# A small binder against a bacterial ester cyclase

A phenylalanine on one helix of the target, a bacterial ester cyclase, lies amid the site that this 80-residue minibinder covers with its strands. All structures and binding effects described here are computed, not measured.

Target: MAADQHEALIRAYIDEVFNGHRVKALEKYWDEDLTSHWLGMETIHGLPAWRAAMEGFFAAFPDAAYTLDDMFFAGDRGVWRGHWQATQQGDWQGIAASGRNVTWTVIIIGRFAGGKLREDWVELDRLGLFQQLGCIPTGS

Starting binder: SEVESYIYELTEDEALEIIEKYKDNPTFKSLSQNYGNKRLYYYNFKLEPEDTGDEYYINLFIIEDDEGNTEPYLNIQIKR

The predicted pose of the binder on its target:
């Protein structure tokens, strides 16, 4: 079934890229003309820009580790929910390297075409992340 | 790497003055995101005083509740 194929693709993607940090493998999982939507930020278009974004992420968080908490698939869509654990060792999204250990949740909705990811929508707990990075008081 | 980090609570007017003053800085960026019954507004830019070589990372956060009340915070990080 297509859902079984999509689940296998995402599990391999999580293992190789999210946890293996093998950014060069992105073309195995993503269409060249991909679109990635990040709420409140510029949409990322195309594999070169997406590769650059992931390289920047792993440069800032070289020990980033992802734990998959839930997933489900239907039709040409899939959802995976999980959380990252990392130490900020590089500058990232306007925040200077803090040396802090952080954890944050993320939910991703993906759209598949031709057996690959064509489009995704990324939602993350950005307020919690900024609090842990020492940018906002934790009591708010 | 060692970074000094300071947080200051602002009034809404003080926060808006900072946005107006620095909105044309080439490094100025903004985003916003709903978070439960609140909304986070985030603005950031970088300053580099010529005489020290230090990098000042300026991060302004405005947390707005569902009644329109705001809690603005200014985070200044100094990388020497």

Each candidate is made from the best design so far, the incumbent, and compared with it. Mutated positions are the binder's; the residues they touch are the target's.

## Candidate 1

Problem: Asparagine 75, which rests against Cys135, changes to aspartate. What follows?

Solution: Predicted binding is reduced, and no reliable pose emerges. A negative charge probably suits this nonpolar neighbourhood poorly.

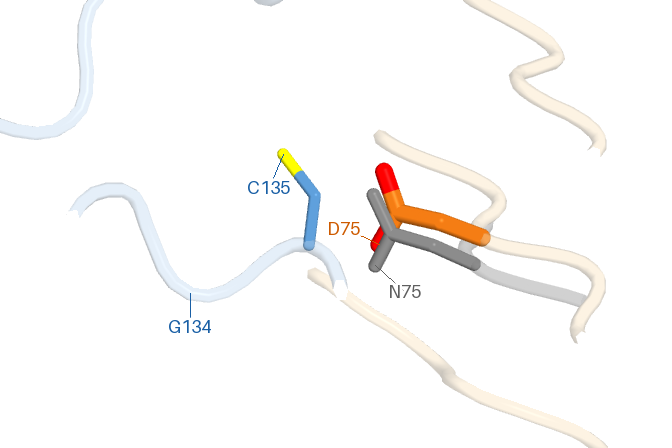
Asparagine 75 to aspartate near Gly134 and Cys135, with the old side chain gray, the new one orange and target residues blue. Only one of the repeated predictions is pictured each time, with dashes for its possible hydrogen bonds; a bond that most other predictions lack is treated as absent in the text.

## Candidate 2

Problem: Leucine 31 lies against Met41 and Arg126. How does threonine compare?

Solution: The mutation is predicted to be neutral. Threonine keeps Met41 and hydrogen-bonds to Arg126, while binder Gln33 loses its bond to that arginine, perhaps an even trade. Leucine stays.

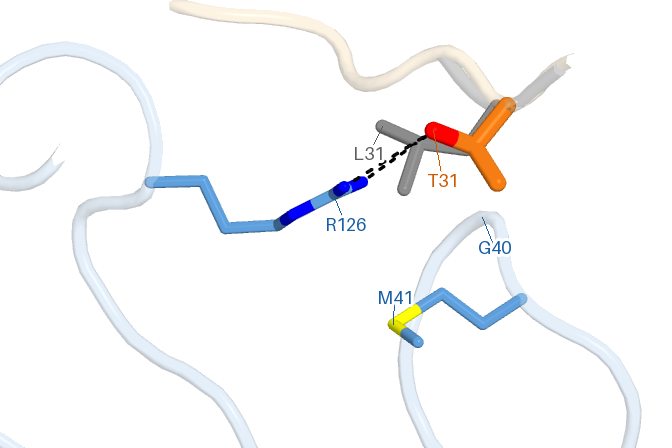
Leucine 31 to threonine, with Gly40, Met41 and Arg126.

## Candidate 3

Problem: Glutamine 77 hydrogen-bonds to the Ala96 backbone. What does changing it to valine do?

Solution: This candidate comes out behind in the prediction, with its placement uncertain. Valine's side chain cannot form that bond, a likely cause.

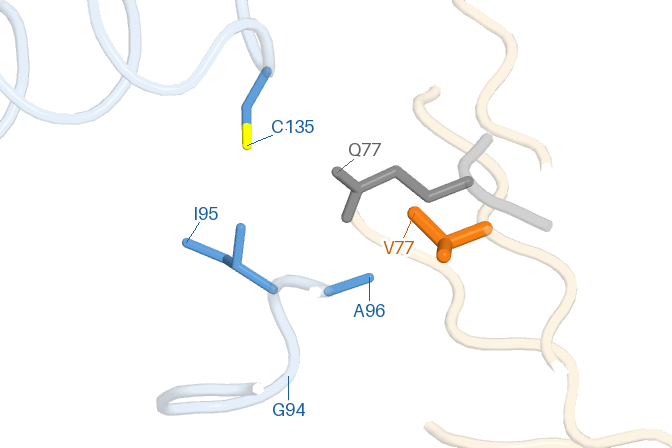
Glutamine 77 to valine, beside Gly94, Ile95 and Ala96.

## Candidate 4

Problem: Serine 32, which grazes Gly40, changes to histidine, and glutamine 77, bonded to Ala96, to isoleucine. How does the pair fare?

Solution: It is predicted to be severely damaging, leaving no dependable pose. Isoleucine shares valine's inability to bond, though histidine may also contribute.

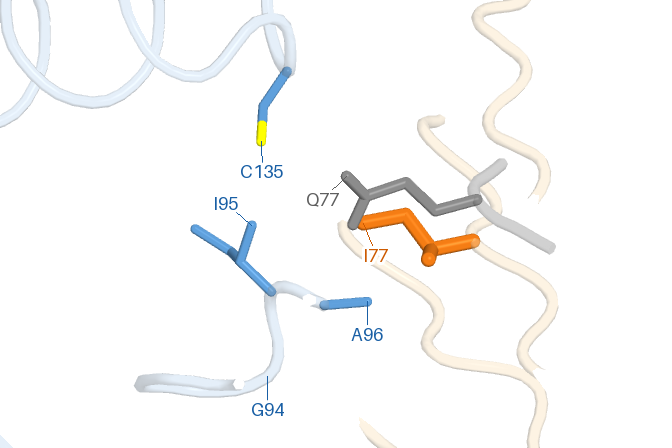
Glutamine 77 to isoleucine, beside Gly94, Ile95 and Ala96.

## Candidate 5

Problem: Tyrosine 57 bonds to Asp91 and touches Ala96; phenylalanine 61 contacts Phe130, Cys135 and Ile136. What if they become glutamine and leucine, respectively?

Solution: The design is far less likely to bind, by the model, which cannot place it convincingly. Losing two well-packed rings is a plausible cause, but their shares cannot be separated.

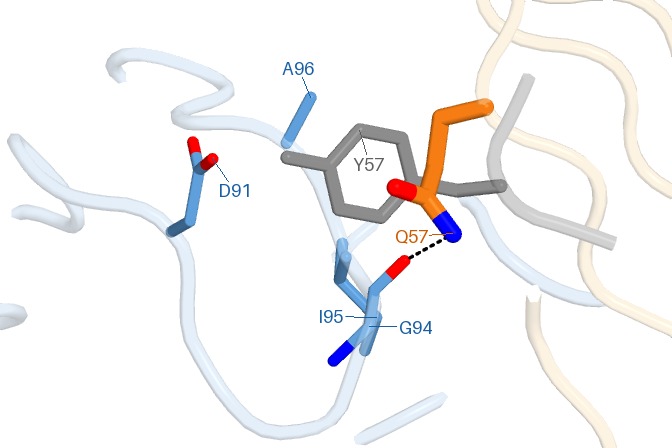
Tyrosine 57 to glutamine, with Asp91, Ile95 and Ala96.

## Candidate 6

Problem: Tyrosine 35 bonds to Asp125 and touches Leu127; asparagine 75 touches Cys135. What comes of tyrosine 35 to glutamine with asparagine 75 to phenylalanine?

Solution: Predicted binding is improved, making this the incumbent. Gln35 keeps the tyrosine's contacts and adds a hydrogen bond to the Arg126 backbone. Phe75 spreads across Ile95, Gly134 and Cys135, a largely nonpolar surface suited to a ring. Either mutation, or both, could explain the gain.

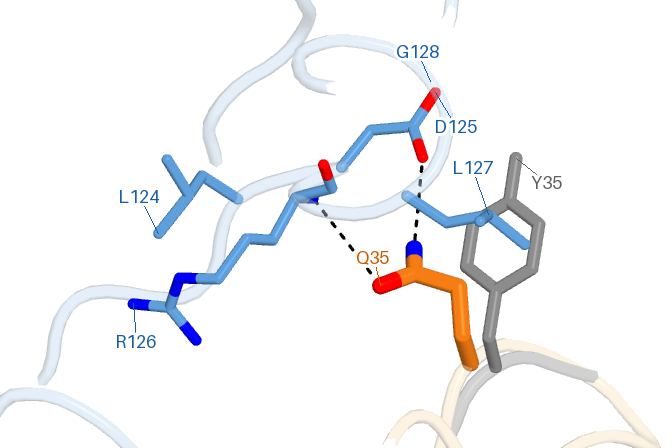
Tyrosine 35 to glutamine, with Asp125, Arg126 and Leu127.

## Candidate 7

Problem: Isoleucine 7 leans on Pro137. What is the effect of phenylalanine here?

Solution: It is predicted to be tolerated, without benefit. The ring finds only the same proline, and binder Phe75 loses Ile95, so extra bulk seems to buy nothing. Isoleucine remains.

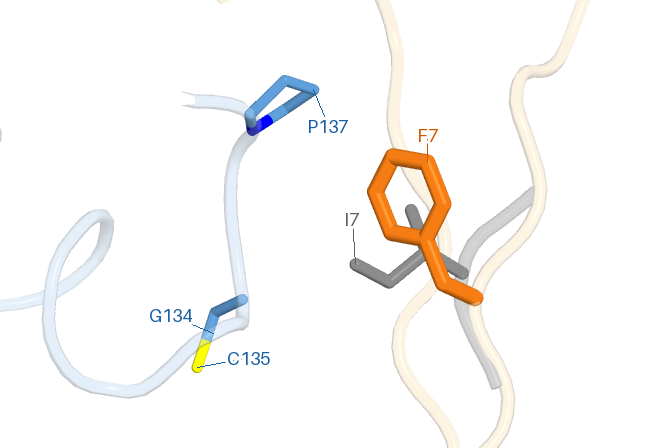
Phenylalanine replacing isoleucine 7, near Cys135 and Pro137.

## Candidate 8

Problem: Leucine 40, against Arg126 and Phe130, changes to histidine. Glutamate 71, with no lasting target contact, changes to phenylalanine. What results?

Solution: The pair falls far behind in the prediction and yields no trustworthy pose. Polar histidine may sit badly against Phe130, but neither mutation is tested alone.

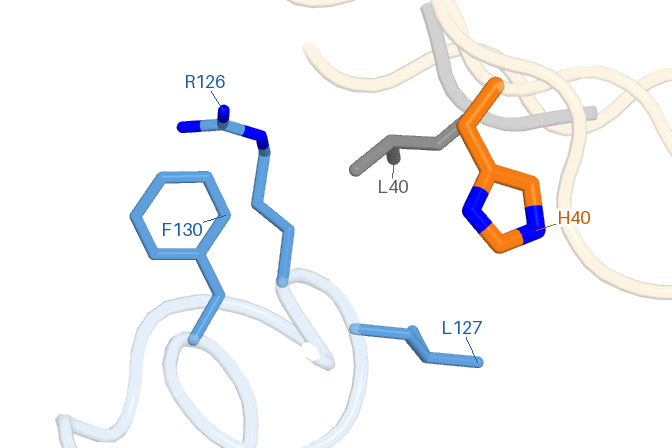
Leucine 40 to histidine, with Arg126, Leu127 and Phe130.

## Candidate 9

Problem: Leucine 31 touches Met41 and Arg126, and serine 32 brushes Gly40. How do leucine 31 to lysine and serine 32 to aspartate perform together?

Solution: They are predicted to be deleterious. Lys31 bonds to Gln93 but gives up both of leucine's partners, while Asp32 still only brushes Gly40. Binder Asn59 and Phe75 both lose Ile95. A positive charge near Arg126 may be part of the cost.

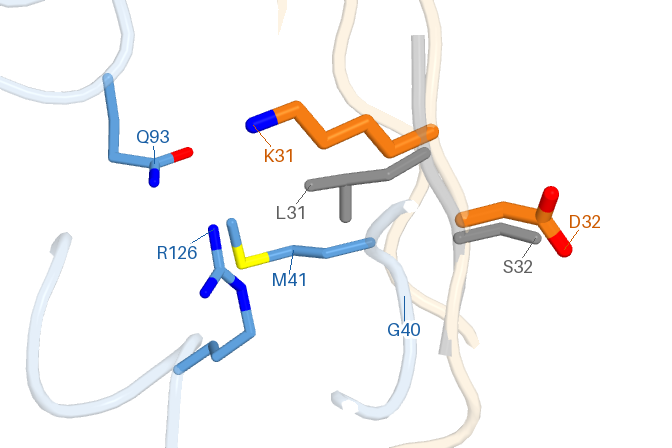
Leucine 31 to lysine and serine 32 to aspartate, with Gly40, Met41, Gln93 and Arg126.

## Candidate 10

Problem: Leucine 31, beside Met41 and Arg126, changes to lysine, and glutamine 35, bonded to Asp125 and the Arg126 backbone, to methionine. What happens?

Solution: Predicted binding is sharply reduced. Lys31 touches only Met41, and Met35 only Leu127. The lost hydrogen bonds at position 35 probably matter, although lysine may share responsibility.

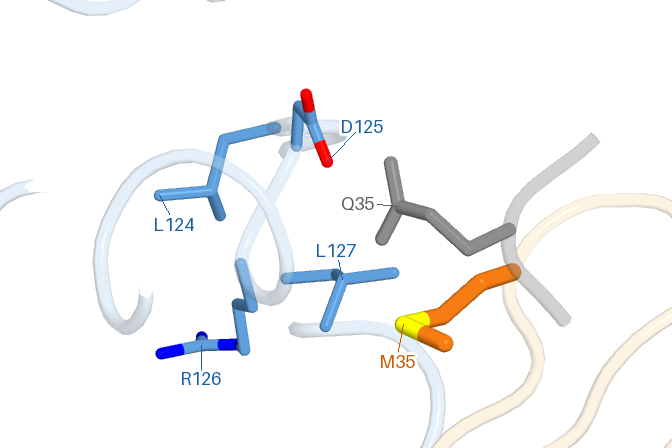
Glutamine 35 to methionine, with Asp125, Arg126 and Leu127.

## Candidate 11

Problem: Valine 3 skims Ala96 and Ala97, while glutamine 77 bonds to the Ala96 backbone. What about valine 3 to isoleucine plus glutamine 77 to threonine?

Solution: The combination is predicted to be highly damaging, and its pose is unresolved. The role of Ile3 is unknown, but all three replacements at position 77 are shorter and branch close to the backbone, suggesting that glutamine's polar reach matters.

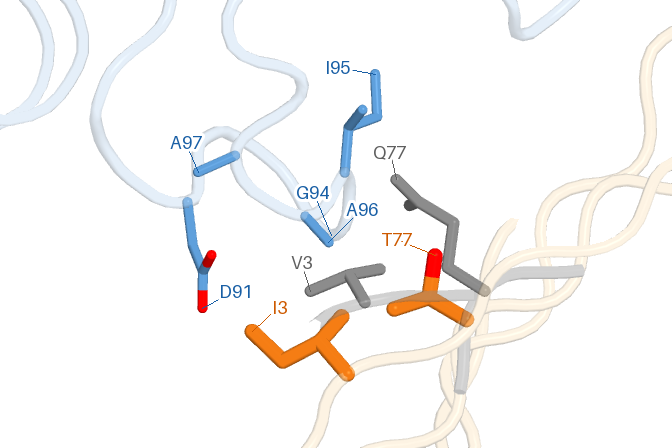
Valine 3 to isoleucine and glutamine 77 to threonine, near Ile95, Ala96 and Ala97.

## Candidate 12

Problem: Glutamine 33 touches Leu39 and hydrogen-bonds to Arg126. How does tryptophan fare in its place?

Solution: It comes out ahead in the prediction and joins the incumbent. Trp33 lies against Arg126 and Phe130. Its broad ring can pair with both an arginine and an aromatic side chain, which apparently outweighs the lost bond.

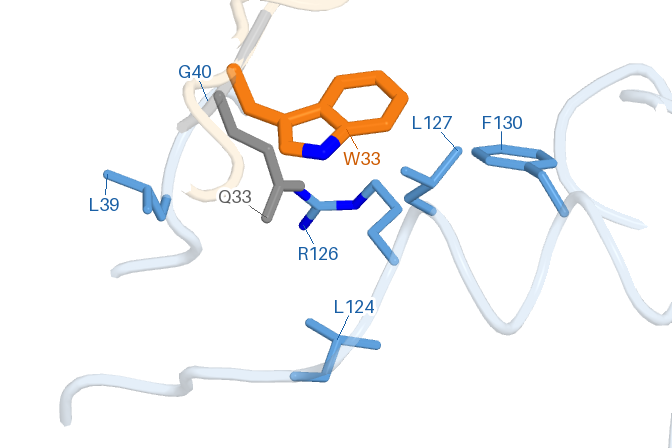
Glutamine 33 to tryptophan, with Leu39, Arg126 and Phe130.

## Candidate 13

Problem: Tryptophan 33, against Arg126 and Phe130, changes to glutamate. What does the model expect?

Solution: The design becomes much less likely to bind, by the model. Glu33 forms a salt bridge with Arg126 and touches Leu39, but abandons Phe130, and binder Gln35 loses its bond to Asp125. Charge pairing seems a poor substitute for aromatic packing here.

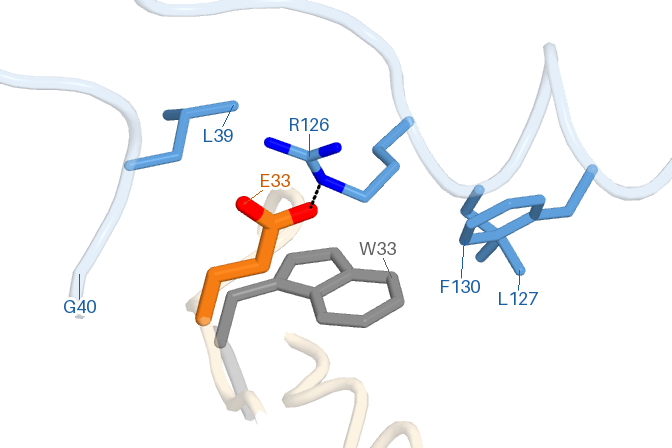
Tryptophan 33 to glutamate, with Leu39, Arg126 and Phe130.

## Candidate 14

Problem: Asparagine 59 bonds to the Gly94 backbone and touches Ile95. What does mutation to glutamine do?

Solution: The longer amide is predicted to be deleterious. It makes the same contacts, so they do not explain the decline.

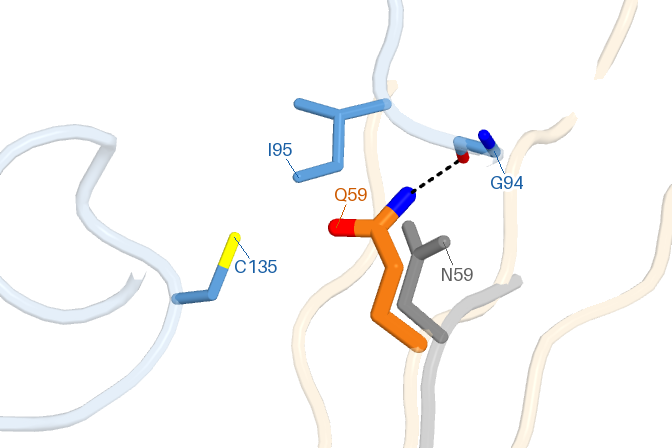
Asparagine 59 to glutamine, beside Gly94 and Ile95.

## Candidate 15

Problem: Phenylalanine 61 nestles among Phe130, Cys135 and Ile136. How does tyrosine compare?

Solution: Predicted binding is greatly reduced. Of those partners, Tyr61 keeps only Ile136. The added hydroxyl probably finds neither room nor a bonding partner in this nonpolar cluster.

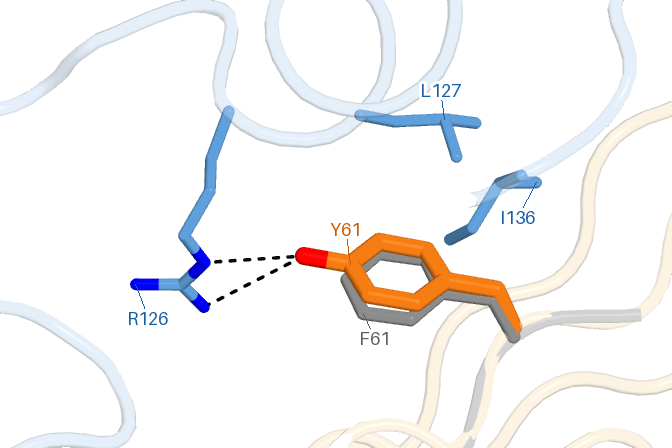
Phenylalanine 61 to tyrosine, with the old binder laid onto the new pose near Arg126, Leu127 and Ile136.

## Candidate 16

Problem: Leucine 31 now only grazes Gly40 and Arg126, and serine 32 grazes Gly40. What follows from leucine 31 to methionine with serine 32 to phenylalanine?

Solution: The pair is predicted to be advantageous, and both are carried forward. Met31 settles against Gly40, Gln93 and Arg126, whereas Phe32 stays at the fringe. Methionine's flexible, uncharged reach is a plausible reason, though no candidate isolates it.

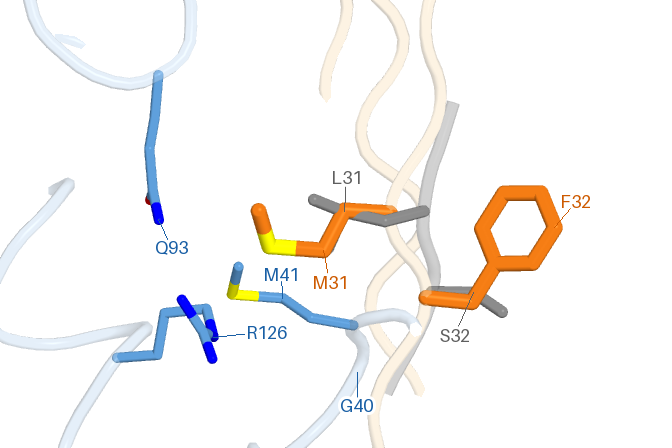
Leucine 31 to methionine and serine 32 to phenylalanine, with Gly40, Gln93 and Arg126.

## Candidate 17

Problem: Tyrosine 73 covers Ile136 and Pro137. What happens with tryptophan?

Solution: This candidate comes out behind in the prediction. Trp73 retains Pro137 but loses Ile136, perhaps because the larger ring fits less snugly.

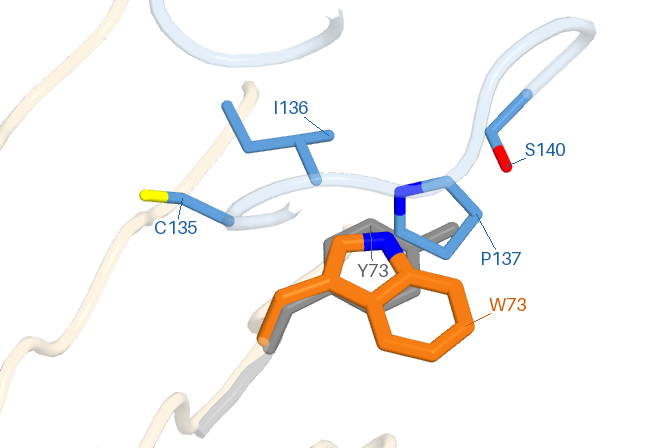
Tyrosine 73 to tryptophan, with Ile136 and Pro137.

## The resulting design

Candidate 16 is the best overall, far ahead of the start in the prediction and confidently placed on the target. It carries five mutations: Met31, Phe32, Trp33, Gln35 and Phe75.

Final binder: SEVESYIYELTEDEALEIIEKYKDNPTFKSMFWNQGNKRLYYYNFKLEPEDTGDEYYINLFIIEDDEGNTEPYLFIQIKR

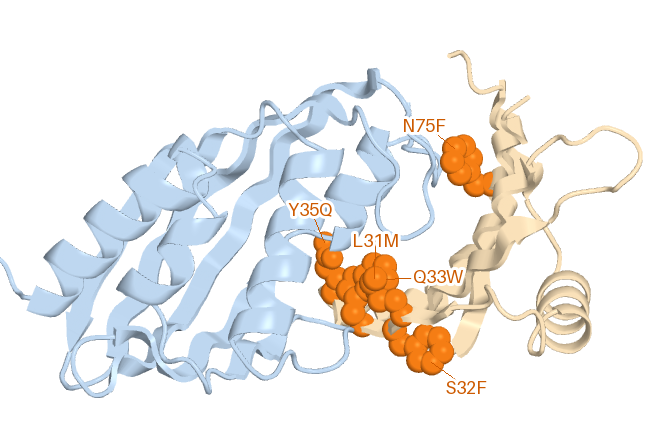
The final complex, target pale blue and binder pale orange, with side chains that differ from the start as orange spheres.

## What this target wants

The predictions favor aromatic cover for the target's nonpolar surface: binder Phe61 on Phe130, Cys135 and Ile136, Trp33 on Arg126 and Phe130, and Tyr73 on Ile136 and Pro137. The best design also has Phe75 across Ile95 and Cys135, and uncharged Met31 beside Arg126, though each arrives with a second mutation.

Around this core, they favor polar groups of the appropriate length. Binder Gln77 reaches the Ala96 backbone, Gln35 bonds to Asp125 and nearby backbone, and position 59 prefers asparagine to glutamine. Binder Tyr57 and Lys79 engage Asp91, and Tyr42 bonds to the Gln93 backbone, though none of these three is tested alone.

The predictions argue against acidic side chains at binder positions 33 and 75, short branched ones at 77, a hydroxyl on the ring at 61 and a larger ring at 73. Lysine 31, methionine 35 and histidine 40 are also suspect, but appear only in paired mutations.